How does a binder displace water from a surface that mixes small nonpolar side chains, charged groups and backbone hydrogen-bonding sites? Burying a nonpolar patch can pay, but a buried polar group needs a new partner. That is the problem posed by the strands and loops of this site on a DUF1344 domain-containing protein from Aminobacter.

Target sequence: MRTLIITLAASLLSGSAWSASVEGVVKEYIRHTQVIVLIDGNLYAVPLDVAIPTELEPGAQVLITTDGRDATKVTAVALARK

Starting nanobody: QVQLVESGGGLVQTGGSLRLSCAASGRTISDYVMGWFRQAPGKEREFVSSISRSGGITFYANSVKGRFTISRDNAKNTVYLQMNSLKAEDTAVYYCAAAREVRGYVDDPESYDYWGQGTQVTVSS

Structure prediction before any mutation:
């Protein structure tokens, strides 16, 4: 029990630096639901209060910032202009 | 607050190489997106390169792709710009920049909160 708790705590600490960065290439952007699909298959729902660059298109390299405690909560989206 | 100090600039001939360093203090850069910008006399500040917090994604201006490489060494709290195959048009003051998160565009100077003083790079033929 104690060993498993220590392992879980270490995992939480390594993944909990106030925010986490998700880095990838866009496969698809589903505009009406604000879902970003990356080529690795992962999906990120972007809240309405988070700005999304208009150049978000398939093939773009993107930085997605999430809450460090909740990887489903997107807090920022960034990319480079073409 | 984060303080950034660039170094490694100088005079170099066309075709030569330079390595710029950006030493940070006050905070660890592991939590920051880091970027390089440059400004030639009479021109607006121009995006050169940026690197994600983990170093897993790098961005380059088209004019420097294949010639410049950005990297980071979080243990030394330092970001580097390796500049190869230098051209006269690379002559500028180079600035290091940092932001905890970039909302929108990594190539926009307004996306970055902290800036260094700059280091001069002069490329002569």

All structures and binding effects described here come from computation rather than measurement. Residues are numbered sequentially along each chain, not by an antibody scheme. Each round makes substitutions in the best design so far and is compared with it. The nanobody initially grips the target mainly through two loops, CDR2 around target Glu23 and CDR3 along target Val77 to Arg81.

Q: What does Val106→Asp do in CDR3?

A: Predicted binding is greatly reduced, and the starting design stays. Val106 packs against target Leu79 and Ala80 and forms a backbone hydrogen bond with Leu79. The variant has no reliable pose, but a carboxylate would probably be costly to bury among these nonpolar neighbours.

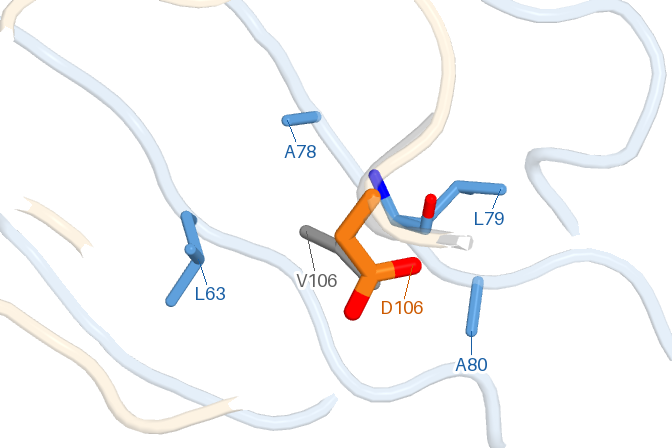
Val106→Asp overlaid on the earlier pose, with the old side chain gray, the new one orange and target Leu63, Ala78, Leu79 and Ala80 blue. The close-ups each come from a single predicted structure, whose polar contacts are dashed; the text follows the consensus of the predictions, so the two can differ.

Q: And next door, Tyr105→Leu?

A: The modelled interface deteriorates sharply, so tyrosine stays. Its ring lies against target Pro53, Glu55, Leu79 and Arg81, and it hydrogen-bonds to Glu55. The variant cannot be placed confidently; leucine has neither the broad face nor the hydroxyl, and either could matter.

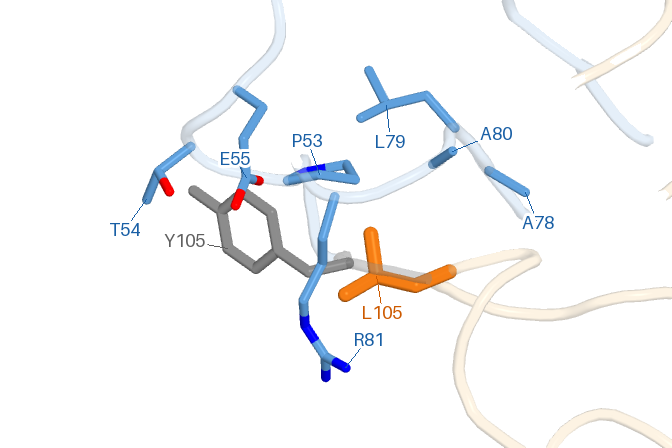
Tyr105→Leu with target Pro53, Glu55, Leu79 and Arg81.

Q: What follows from Gly104→Leu in the same loop?

A: Predicted binding is greatly improved, and Leu104 is carried forward. Glycine offers only backbone hydrogen bonds to target Val77 and Leu79. Leucine keeps these and adds packing against target Ala51, Ile52 and Pro53, apparently covering an unused nonpolar patch. Elsewhere, binder Asp31 gains contact with target Ser16 and binder Thr58 bonds to target Gln61, while binder Asp107 loses its bond to the target Arg81 backbone.

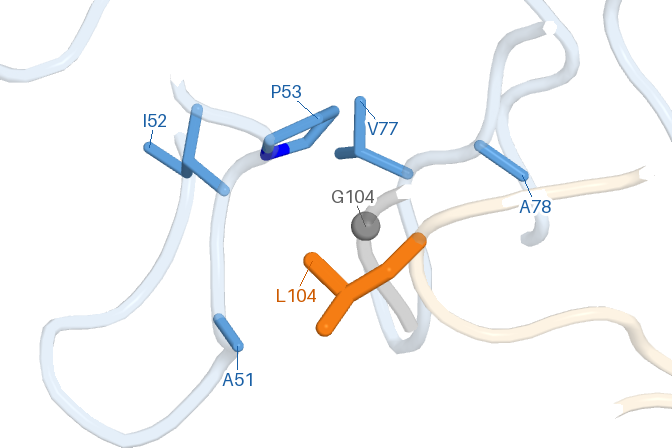
Gly104→Leu with target Ala51, Ile52, Pro53 and Val77.

Q: How does Val33→Arg + Thr58→Val fare, in CDR1 and CDR2?

A: The modelled interface deteriorates badly, and both are dropped. Val33 only grazes target Leu63, and Thr58 makes a backbone hydrogen bond with target Gln61. A long, charged arginine may fit poorly near Leu63, but no dependable pose emerges and the two effects cannot be separated.

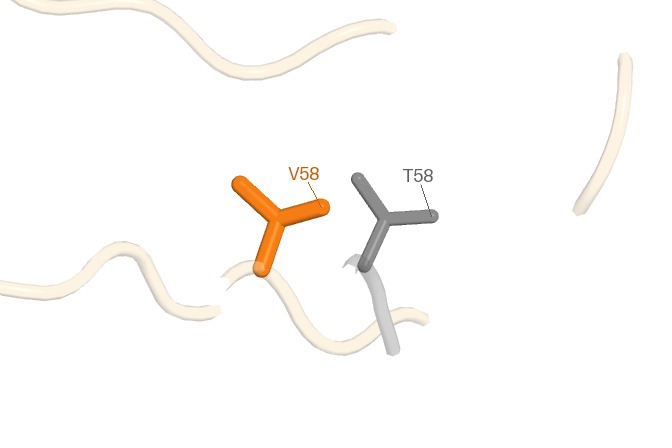
Thr58→Val, with no target residue near enough to draw.

Q: What about Val102→Ser + Val106→Ala in CDR3?

A: Predicted binding is much reduced, so both valines stay. Val102 rests on target Ala78, and Val106 on target Leu79 and Ala80. Shrinking both plausibly removes nonpolar cover from this stretch, although the variant's position is uncertain and neither substitution can be blamed alone.

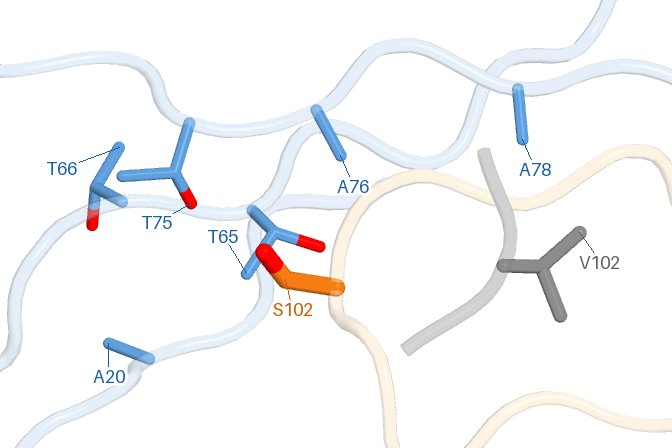
Val102→Ser overlaid on the earlier pose, with target Thr65, Ala76 and Ala78.

Q: What is the effect of Arg53→Lys in CDR2?

A: Predicted binding is essentially unchanged, and arginine stays. It hydrogen-bonds to target Ser19, whereas lysine merely brushes target Ser21 and Glu23. With small contact gains and losses elsewhere, the Ser19 bonds appear dispensable.

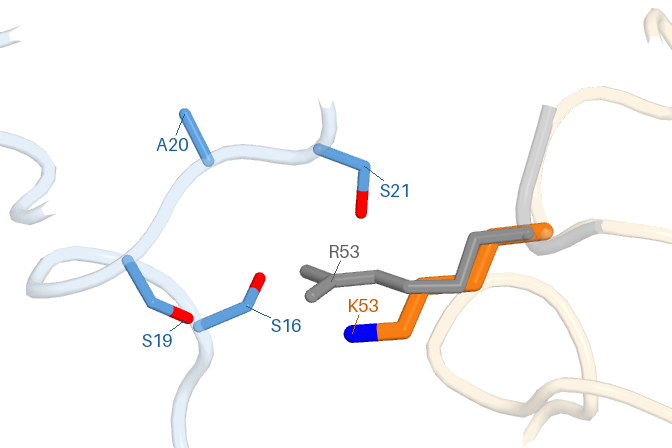
Arg53→Lys with target Ser16, Ser19, Ala20 and Ser21.

Q: What happens with Asp31→Ser + Val106→Trp, in CDR1 and CDR3?

A: The modelled interface deteriorates severely, and neither is kept. Asp31 touches and hydrogen-bonds to target Ser16, while Val106 sits against target Leu79 and Ala80. Tryptophan may be too bulky beside the paired backbones, but with two substitutions and no trustworthy pose, that remains an inference.

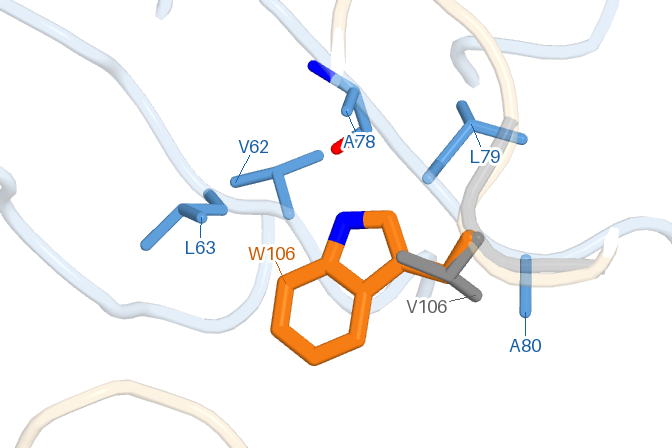
Val106→Trp with target Leu63, Ala78, Leu79 and Ala80.

Q: How does Gly56→Tyr + Tyr105→Asn turn out, in CDR2 and CDR3?

A: Predicted binding is greatly reduced, and the pair is discarded. Gly56 makes a backbone hydrogen bond with target Glu23, which a large ring could disturb. Asparagine at 105, like leucine, lacks the ring that spans target Pro53 to Arg81. Either could be responsible, and the new complex is too uncertain to show which.

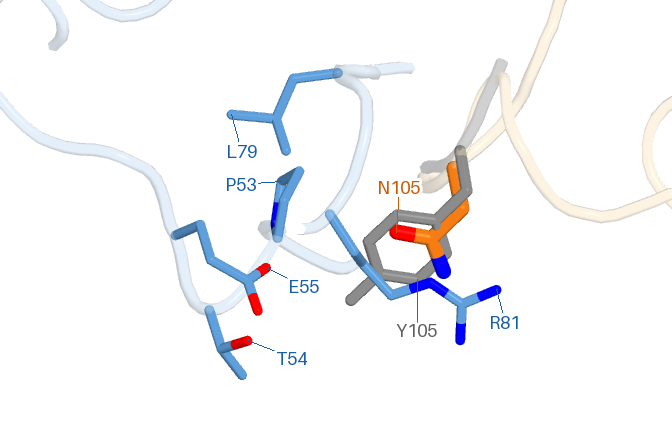
Tyr105→Asn with target Pro53, Glu55, Leu79 and Arg81.

Q: What does Arg53→Lys + Ile57→Phe do in CDR2?

A: The modelled interface improves, and both are carried forward. Like isoleucine, Phe57 packs on target Glu23, Gly24 and Gln61, but it trades Leu63 for Val25. Lys53 bonds to target Ser21 and Glu23 in place of Ser19. Binder Asp31 lets go of target Ser16, and binder Gly56 loses its bond to target Glu23. Since lysine alone made no difference, the flat ring lying over glycine is the likelier contributor, though the two may cooperate.

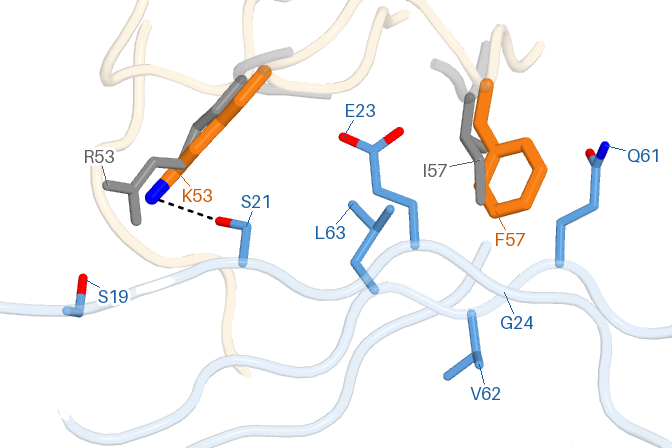
Arg53→Lys + Ile57→Phe with target Ser21, Glu23, Gly24 and Gln61.

Q: What comes of Arg103→Ser in CDR3?

A: Predicted binding is about the same, so Arg103 remains. Both side chains only skim target Ala76, Val77 and Ala78, suggesting that length and charge matter little here.

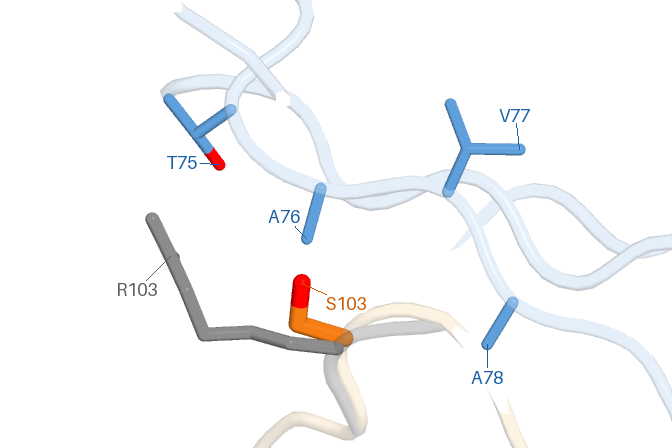
Arg103→Ser with target Thr75, Ala76, Val77 and Ala78.

Q: And Glu101→Val, also in CDR3?

A: Predicted binding is improved, and Val101 joins the best design so far. Glutamate hydrogen-bonds to target Ser19 and packs on target Thr65; valine keeps only the packing. The lost bond may not have repaid the cost of stripping water from a carboxylate.

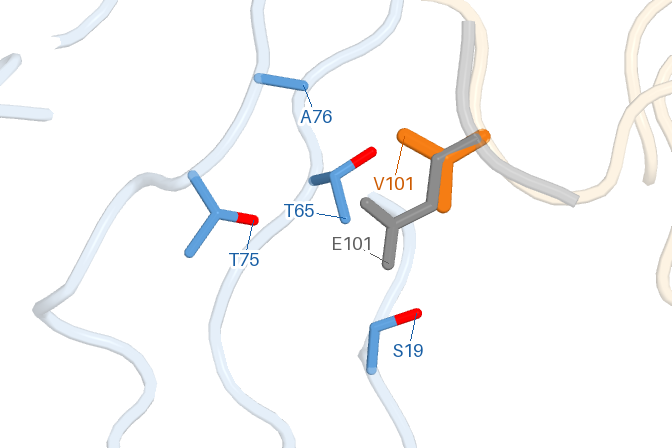
Glu101→Val with target Ser19, Thr65, Thr75 and Ala76.

Q: What follows from Phe57→Asn in CDR2?

A: The modelled interface deteriorates sharply, so Phe57 stays. Asparagine hydrogen-bonds to target Glu23 and the Val62 backbone but gives up the packing on Gly24 and Val25. Binder Phe59 gains contact with target Leu63, while binder Lys53 loses its bonds and binder Leu104 loses its bond to target Val77. New polar contacts seem a poor substitute for nonpolar cover here.

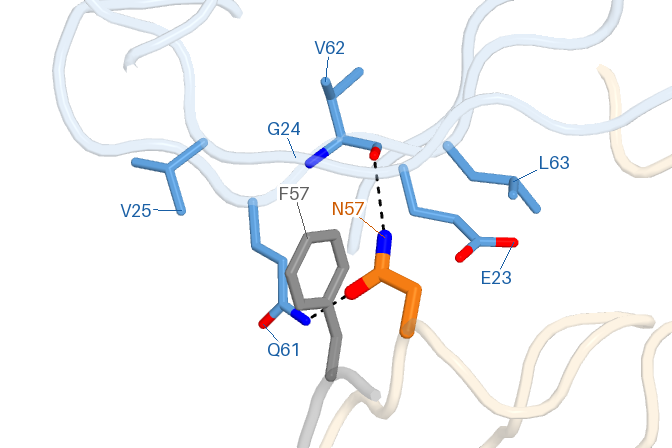
Phe57→Asn with target Glu23, Gly24, Val25, Gln61 and Val62.

Q: What about its neighbour, Thr58→Asn?

A: The modelled interface is effectively unchanged, and threonine is retained. Either residue makes only glancing contact with target Gln61, consistent with a peripheral position.

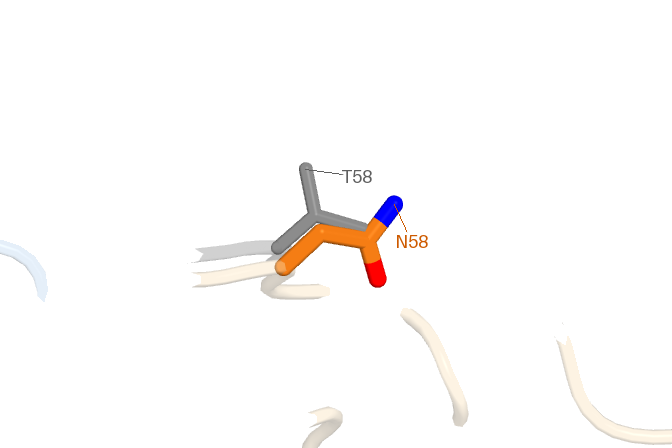
Thr58→Asn, with no target residue within drawing range.

Q: How does Val101→Gln fare in CDR3?

A: Predicted binding is reduced, and valine stays. Both pack on target Thr65, so the contacts do not explain the difference. Valine also outperforms glutamate, which suggests a preference for a compact nonpolar side chain over a long polar one, charged or not.

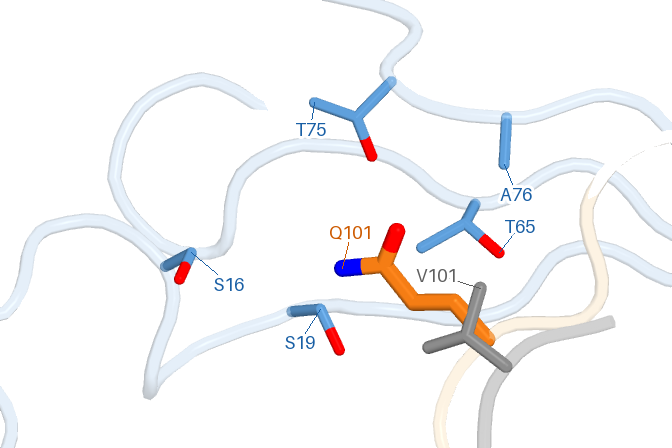
Val101→Gln with target Ser19, Thr65, Thr75 and Ala76.

Q: What is the effect of Ser52→Gly + Val106→Thr, in CDR2 and CDR3?

A: The modelled interface deteriorates greatly, and both are dropped. Glycine gives up serine's hydrogen bond and packing with target Glu23. Threonine, though shaped like valine, keeps the backbone bond to target Leu79 but loses the packing on Leu79 and Ala80. Binder Lys53 also loses its bond to target Ser21, while binder Asp107 gains one to the target Lys82 backbone. Both loops lose contacts, so the cost cannot be assigned to one substitution.

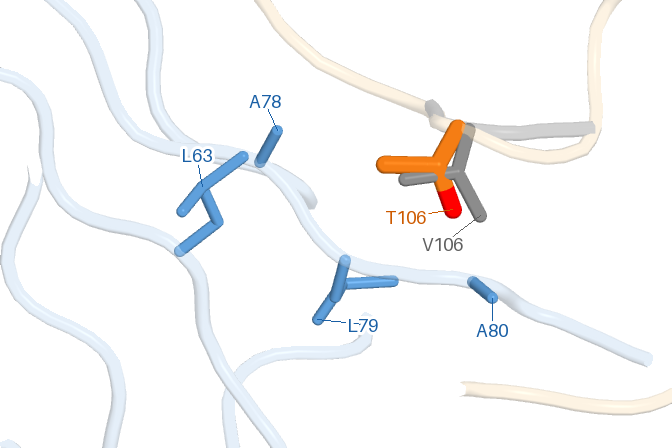
Val106→Thr with target Leu63, Ala78, Leu79 and Ala80.

Q: What does Leu104→Tyr do in CDR3?

A: Predicted binding is reduced, so leucine is kept. Tyrosine still packs on target Ala51, Ile52 and Pro53 and bonds to the Leu79 backbone, but the backbone bond to Val77 disappears. The larger ring may push the loop off the target strand.

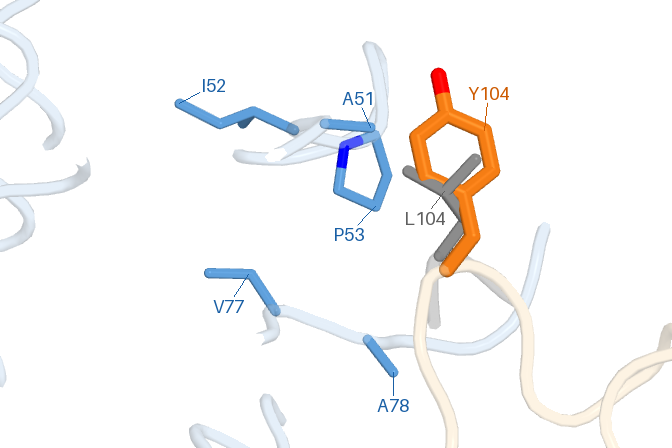
Leu104→Tyr with target Ala51, Ile52, Pro53 and Val77.

Q: And Leu104→Phe?

A: The modelled interface deteriorates, and Leu104 stays. Phenylalanine also loses the bond to target Val77, and of leucine's packing partners it retains only Ala51. With both aromatics falling short, ring size or shape is a likelier obstacle than tyrosine's hydroxyl.

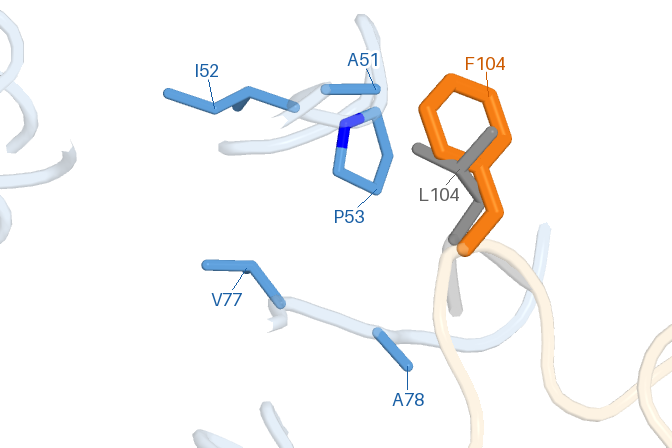
Leu104→Phe with target Ala51, Ile52, Pro53 and Val77.

The best design overall carries Arg53→Lys + Ile57→Phe + Glu101→Val + Gly104→Leu. Its predicted binding is greatly improved over the start, and its interface is modelled with confidence.

Final nanobody: QVQLVESGGGLVQTGGSLRLSCAASGRTISDYVMGWFRQAPGKEREFVSSISKSGGFTFYANSVKGRFTISRDNAKNTVYLQMNSLKAEDTAVYYCAAARVVRLYVDDPESYDYWGQGTQVTVSS

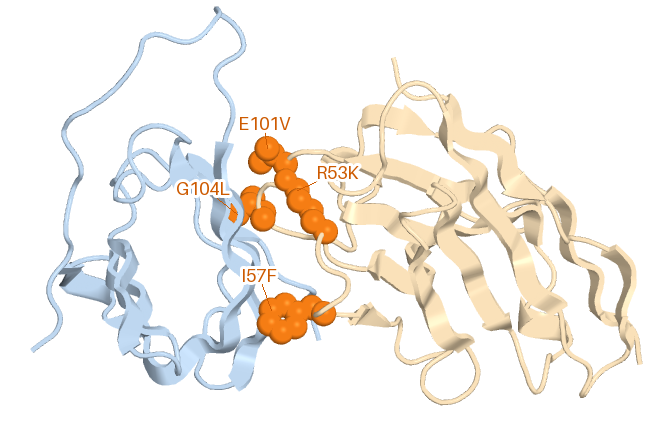
The whole final complex, with the target pale blue, the binder pale orange and side chains that differ from the start as orange spheres.

For this target, the predictions favor a CDR3 that pairs its backbone with target Val77 and Leu79 and covers the surrounding nonpolar surface. Binder position 104 does best with leucine against target Ala51, Ile52 and Pro53, position 105 with tyrosine reaching target Glu55, and positions 101 and 106 with valine. Binder Val102 on target Ala78 and the salt bridge from binder Asp107 to target Arg81 persist, though neither is tested alone.

In CDR2, the predictions favor phenylalanine at 57 over target Gly24 and Val25. Binder Ser52, Lys53 and Ser54 supply hydrogen bonds to target Glu23, and binder Phe59 rests on target Gln61 and Ala80. Positions 58 and 103 tolerate the polar replacements tried. The models argue against glycine or aromatic rings at 104, losing the tyrosine at 105, charge at 106, long polar side chains at 101, and trading the ring at 57 for a small polar group.